Client: The target is protein yippee-like At3g55890 from Camellia sinensis: MWDGREMLYPDTLMVTFNQTTAAHFFLCCQCSTLLVLVKDLMHLIPDIMINAGIFQNVVNVDVAGEAHYRAEDANVVTDVNCKGCRKLLGWKFVFVPVQTKEVQTGRFLLHLKKLLRWDINDEPVENA

The starting design is a 63-residue minibinder: MSEKELAAAIAEIIKKVVYKKNFKGRSELKSELVLYLFKKHRKKPLTYEELEELGEEFVDERQ

Folding the sequences together gives this model.
Amino acid sequence: MWDGREMLYPDTLMVTFNQTTAAHFFLCCQCSTLLVLVKDLMHLIPDIMINAGIFQNVVNVDVAGEAHYRAEDANVVTDVNCKGCRKLLGWKFVFVPVQTKEVQTGRFLLHLKKLLRWDINDEPVENA
Amino acid sequence: MSEKELAAAIAEIIKKVVYKKNFKGRSELKSELVLYLFKKHRKKPLTYEELEELGEEFVDERQ
Repeated sequence: MWDGREMLYPDTLMVTFNQTTAAHFFLCCQCSTLLVLVKDLMHLIPDIMINAGIFQNVVNVDVAGEAHYRAEDANVVTDVNCKGCRKLLGWKFVFVPVQTKEVQTGRFLLHLKKLLRWDINDEPVENA
Repeated sequence: MSEKELAAAIAEIIKKVVYKKNFKGRSELKSELVLYLFKKHRKKPLTYEELEELGEEFVDERQ
């Protein structure tokens, strides 16, 4: 209980970045919570109906527990929500039996329309 | 077994038991089997032979 002061430092809930290097991020489109670096986008899924990216090193999200695991295309996945506003962002690949360069256990599928792209020196930009 | 070993085992079991069925529903059966075996192994680590038996029973029950 002693660390109830975590709320006095909101940056403990978010990744911070060196302002002297150009960095690009994806933010939650609803609450602007920082979620992942652009450099951690591993693969763009080309299906226009899915319109998603596969990412590593996603932060500031809640990953649903084992009771909510489901199968998608022979992978075990679970929902991923924004920690800041609870918006459903996509899913985490909990278990991938046949791993590829792009789809691996522990990575995240995030819907691109739920993200904003932001440069440190500019206003957030709509992602593709 | 380890997660890497489990992944290989499940992939092999799918080849053995799912592709015995007609084509209708095969993709859904494959996905459901992966989830079933994964959850069973999390509750109690299982050998390949135990997973294979569970997979065969799973598929037979859906005939």

How does it sit?

Consultant: All structures and binding effects here are computed, not measured. In the binder's first helix, L6, A7 and I10 gather around target F95. In its second, K30, V34, L35 and F38 cover a largely hydrophobic target patch including Y69, A74, V76 and F95. Binder S31 hydrogen-bonds to the backbone of target A74, and binder R42 forms a salt bridge with target E66. This design is our reference, on which variants are built until one outscores it.

Client: What about changing the binder's A to L at position 7 and K to E at position 30?

Consultant: Computed binding goes down sharply. A7 lay against target F95 and P97, and K30 against target A74; now no reliable pose emerges. Leucine may crowd the interface, but neither change is isolated.

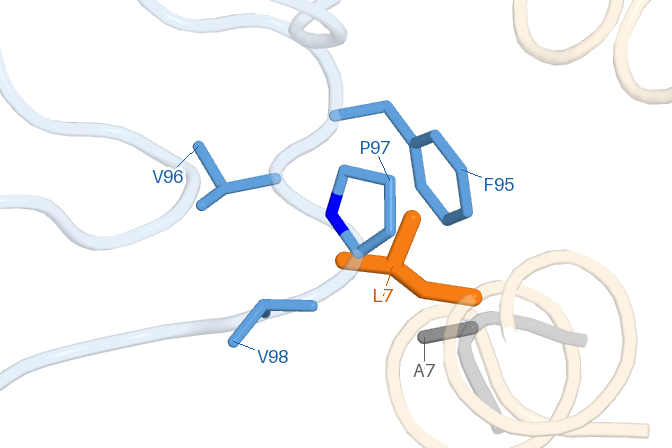
A to L at position 7, overlaid on the reference pose near target F95 and P97, with the old side chain gray, the new orange and target residues blue. Here and below, any dashes link polar atoms that lie close in one sampled model; the description keeps to bonds found in a majority of the models.

Client: L to F at position 6, A to V at position 7 and L to D at position 35?

Consultant: This variant scores far below the reference, with no dependable placement. L6 and A7 met target F95, while L35 covered target Y69, R70 and V76. Added bulk or a buried charge could be responsible.

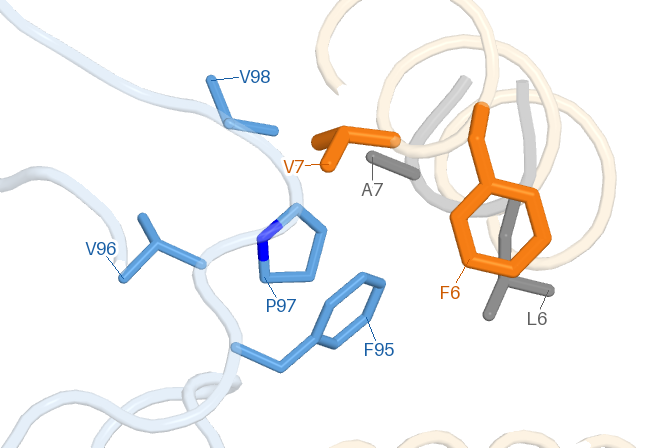
A to V at position 7 and L to F at position 6, overlaid on the reference pose near target F95 and P97.

Client: A to P at position 11?

Consultant: Predicted affinity falls. A11 only grazed target V98, yet the pose becomes uncertain. Proline lacks a backbone hydrogen-bond donor and probably disturbs the first helix.

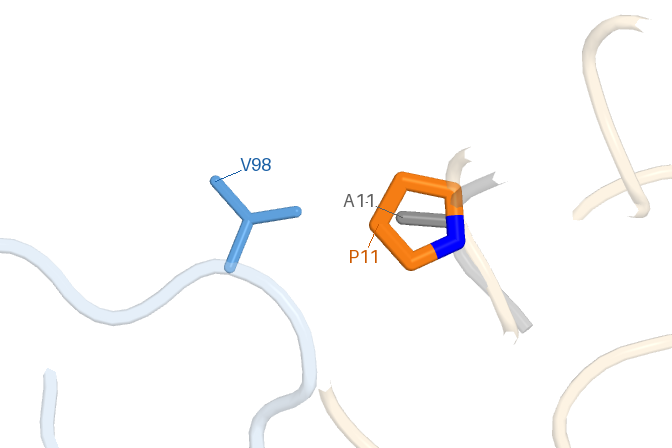
A to P at position 11, near target V98.

Client: S to E at position 31?

Consultant: That is expected to hurt badly. Serine hydrogen-bonded to the backbone of target A74, and glutamate gives no trustworthy pose. A longer, charged side chain likely cannot fit so close to that backbone.

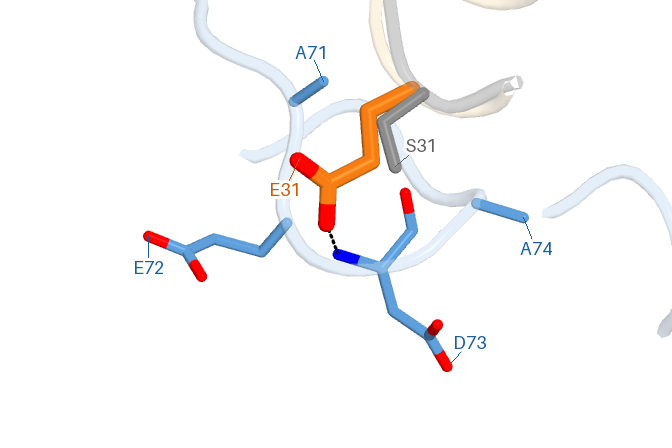
S to E at position 31, beside target A71 through A74.

Client: L to V at position 6 and I to L at position 10?

Consultant: Predicted affinity falls steeply. Both originals rested on target F95, and the variant has no clear placement. The replacements remain hydrophobic, suggesting that shape matters at one or both positions.

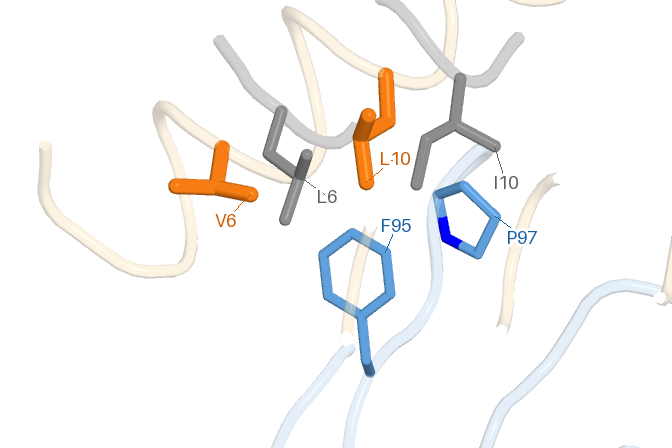
I to L at position 10 and L to V at position 6, near target F95 and P97.

Client: E to Q at position 3, L to M at position 6 and F to A at position 38?

Consultant: Computed binding goes far down, leaving the pose unresolved. E3 brushed target F95, L6 leaned on it, and F38 contacted target Y69, V76, V94 and F95. Removing the ring plausibly leaves a cavity, though the other changes may contribute.

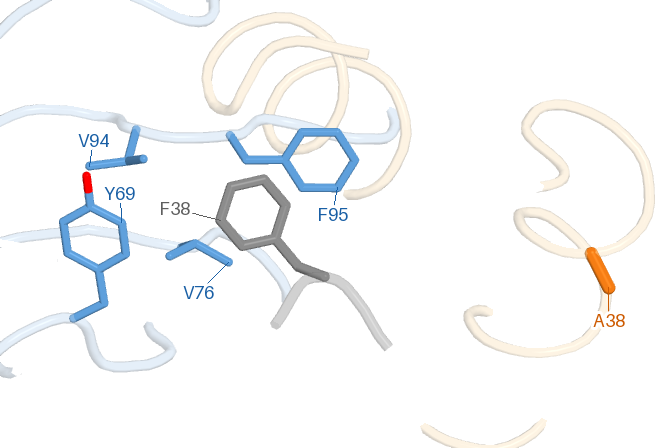
F to A at position 38, overlaid on the reference pose among target Y69, V76, V94 and F95.

Client: F to V at position 23 and R to N at position 62?

Consultant: Predicted affinity rises, and this becomes the reference. Position 23 lies in a loop and 62 in the third helix. Neither steadily touches the target before or after, so contacts don't explain the gain.

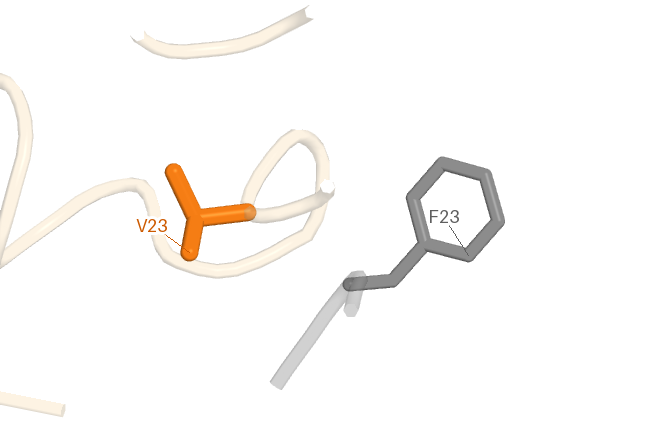
F to V at position 23, with the old binder overlaid on the new pose and no target residue nearby.

Client: G to N at position 25, F to Y at position 38 and P to A at position 45?

Consultant: The variant scores about level with the reference, so none is kept. Tyrosine meets the same target residues as phenylalanine, suggesting either ring serves. Loop positions 25 and 45 remain without steady contacts.

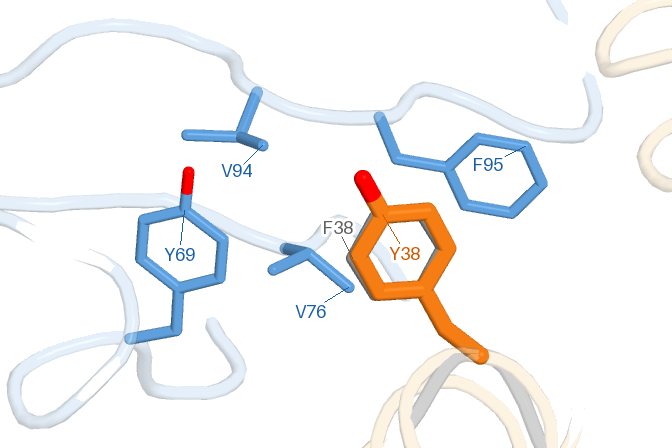
F to Y at position 38, among target Y69, V76, V94 and F95.

Client: K to A at position 30?

Consultant: Computed binding goes down heavily, and no convincing pose remains. In the current reference K30 has no steady target contact, so the interface offers no explanation.

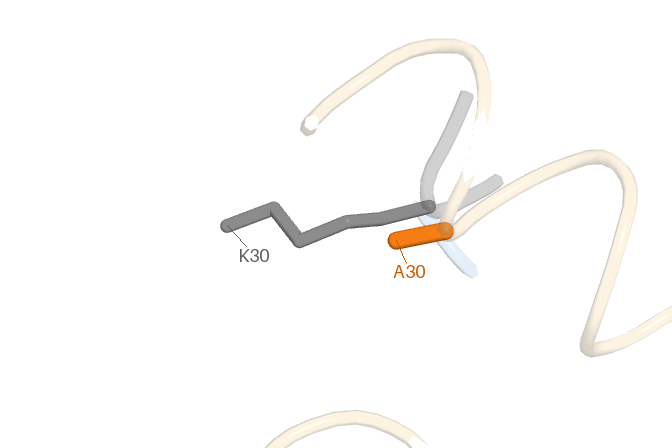
K to A at position 30, with no target residue close enough to show.

Client: F to D at position 38?

Consultant: This scores far below the reference and cannot be placed reliably. The ring sat among target Y69, V76, V94 and F95. Aspartate probably fills that space poorly and is costly to strip of water.

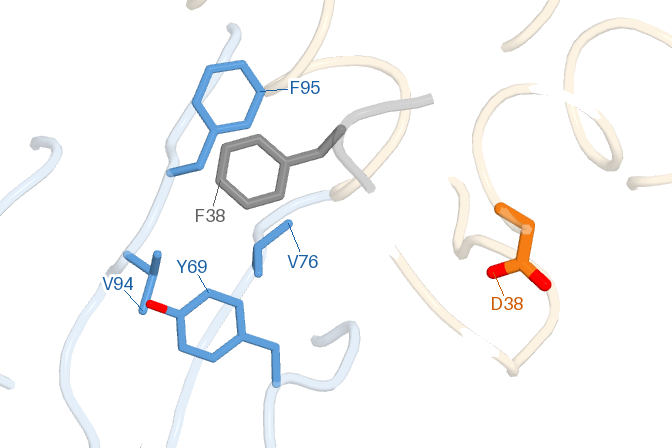
F to D at position 38, overlaid on the reference pose among target Y69, V76, V94 and F95.

Client: E to S at position 3, I to L at position 10 and E to D at position 32?

Consultant: Together they are expected to hurt greatly. E3 and I10 lay against target F95, and E32 skimmed target A71; the new pose is uncertain. Leucine at 10 again accompanies a loss, but again has company.

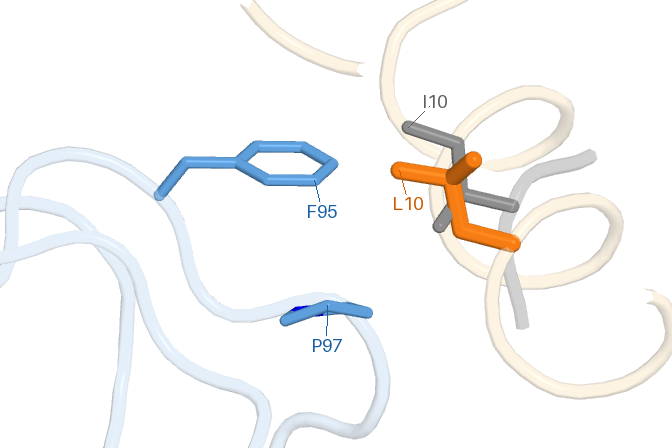
I to L at position 10, near target F95 and P97.

Client: L to F at position 6, E to D at position 32 and R to E at position 42?

Consultant: Predicted affinity falls sharply, with no settled pose. R42 paired with target E66, which glutamate would likely repel. Disturbing L6 on target F95, or E32 near target A71, could also matter.

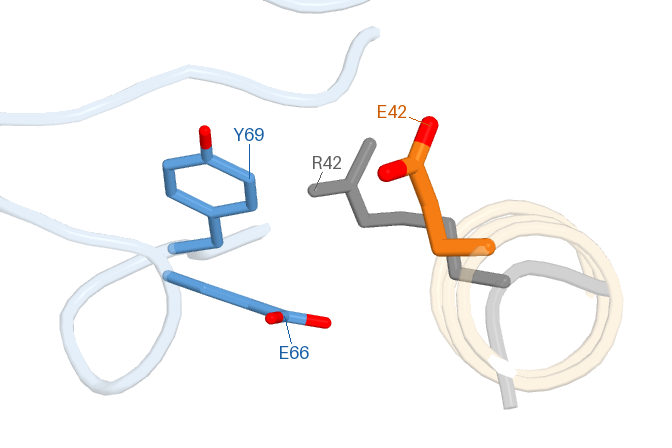
R to E at position 42, near target E66 and Y69.

Client: R to K at position 42?

Consultant: Computed binding holds about steady, and the reference keeps arginine. Lysine preserves both the packing and the salt bridge with target E66, suggesting that positive charge is the useful feature.

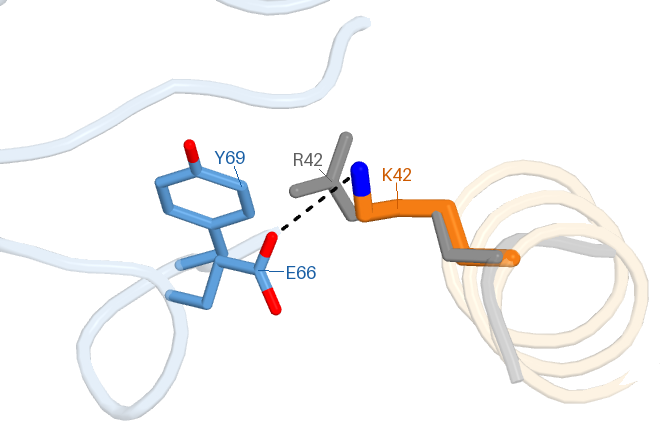
R to K at position 42, near target E66 and Y69.

Client: L to I at position 29, L to Y at position 46 and E to R at position 56?

Consultant: This variant scores above the reference and replaces it. None of these positions holds a target contact, before or after. Binder K30 returns to target A74, hinting at an indirect adjustment, but the cause is unclear.

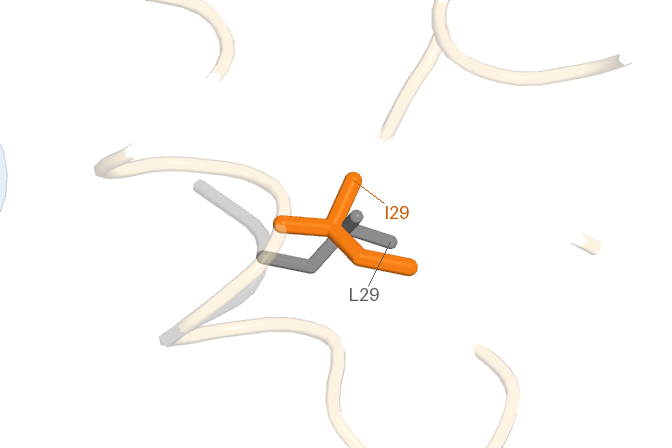
L to I at position 29, with no target residue nearby.

Client: S to V at position 31, V to W at position 34 and R to K at position 42?

Consultant: Computed binding goes down steeply, and the placement becomes unreliable. Valine lacks the hydroxyl that S31 offered target A74, and tryptophan may overfill V34's space against target A74, F95 and P97. Lysine alone kept the bridge to target E66, so it seems less suspect.

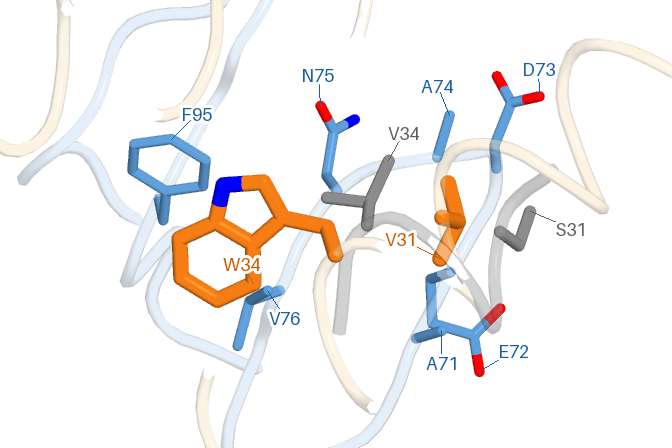
V to W at position 34 and S to V at position 31, overlaid on the reference pose near target A74, V76 and F95.

Client: K to L at position 39?

Consultant: That is expected to help, and it joins the reference. Lysine only brushed target E66 and Y69, whereas leucine settles against E66. It probably fits the nonpolar stretch of that glutamate's side chain.

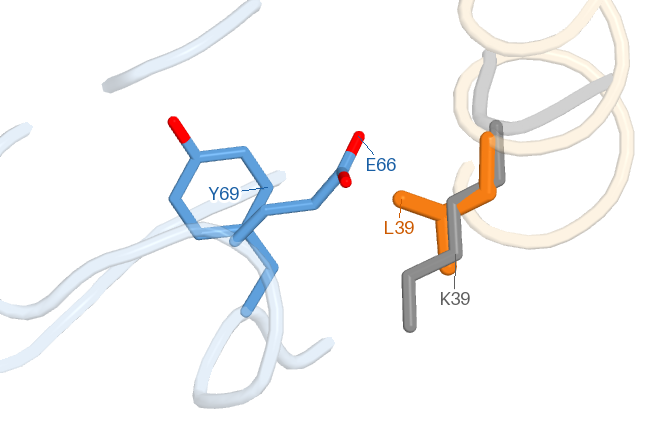
K to L at position 39, near target E66 and Y69.

Client: K to E at position 4, G to N at position 25 and K to A at position 30?

Consultant: Predicted affinity rises, so all three carry forward. Positions 4 and 25 stay off the target, while 30 loses its contact with target A74, which doesn't explain a gain. Alanine at 30 scored far lower on its own earlier, so its effect apparently depends on the surrounding sequence.

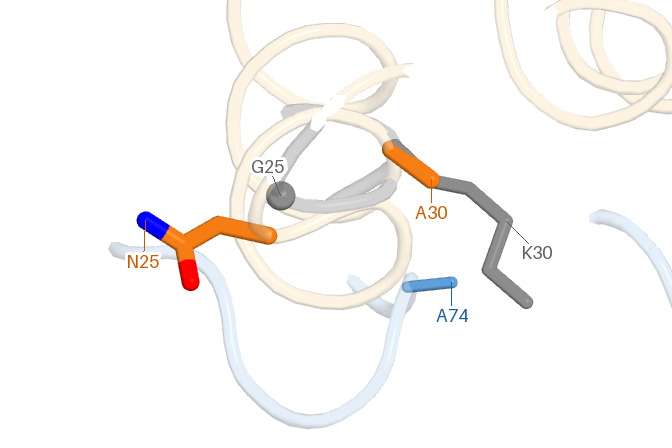
K to A at position 30 and G to N at position 25, with target A74.

Client: K to E at position 15, E to Q at position 32 and G to A at position 55?

Consultant: Computed binding goes up, making this the reference. Position 32 still grazes target A71, and the others still lack steady contacts. Alanine may stabilize the third helix, but the contacts single out no cause.

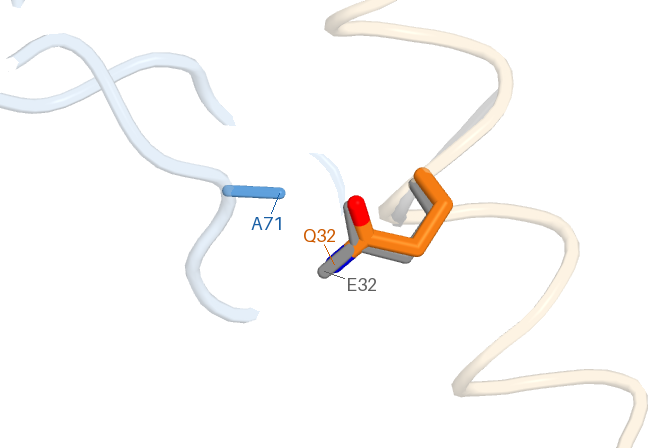
E to Q at position 32, near target A71.

Client: Which design comes out best overall?

Consultant: That latest reference, whose predicted binding is far above the start: MSEEELAAAIAEIIEKVVYKKNVKNRSEIASQLVLYLFLKHRKKPYTYEELEELAREFVDENQ

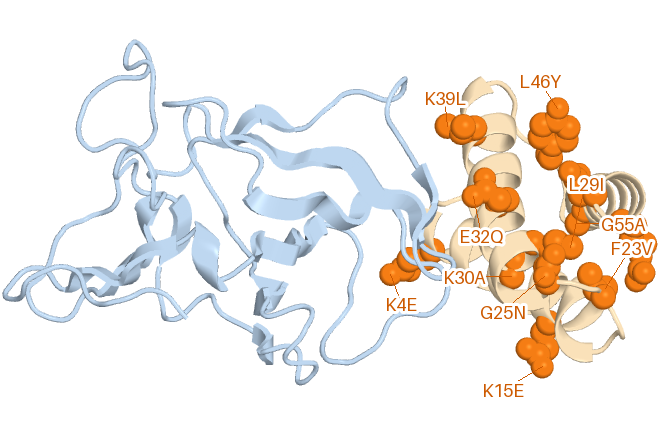
The final complex, with the target pale blue, the binder pale orange and side chains that differ from the start as orange spheres.

Client: What does this target want from a binder?

Consultant: The predictions favor a closely fitted hydrophobic face. Binder L6, A7, I10 and V34 surround target F95, flanked by binder E3 and A11, while binder L35 and an aromatic ring at 38, F or Y, cover target Y69 and V76. They also favor a small serine at 31 for the backbone of target A74, and leucine at 39 with R or K at 42 against target E66.

They disfavor proline at 11, glutamate at 31 and aspartate at 38. Reshaping positions 6, 7, 10 and 34, or placing acids at 35 and 42, also looks risky, though that evidence comes from combined changes. Most predicted gains arise at the rim or away from the target, with the central residues left intact.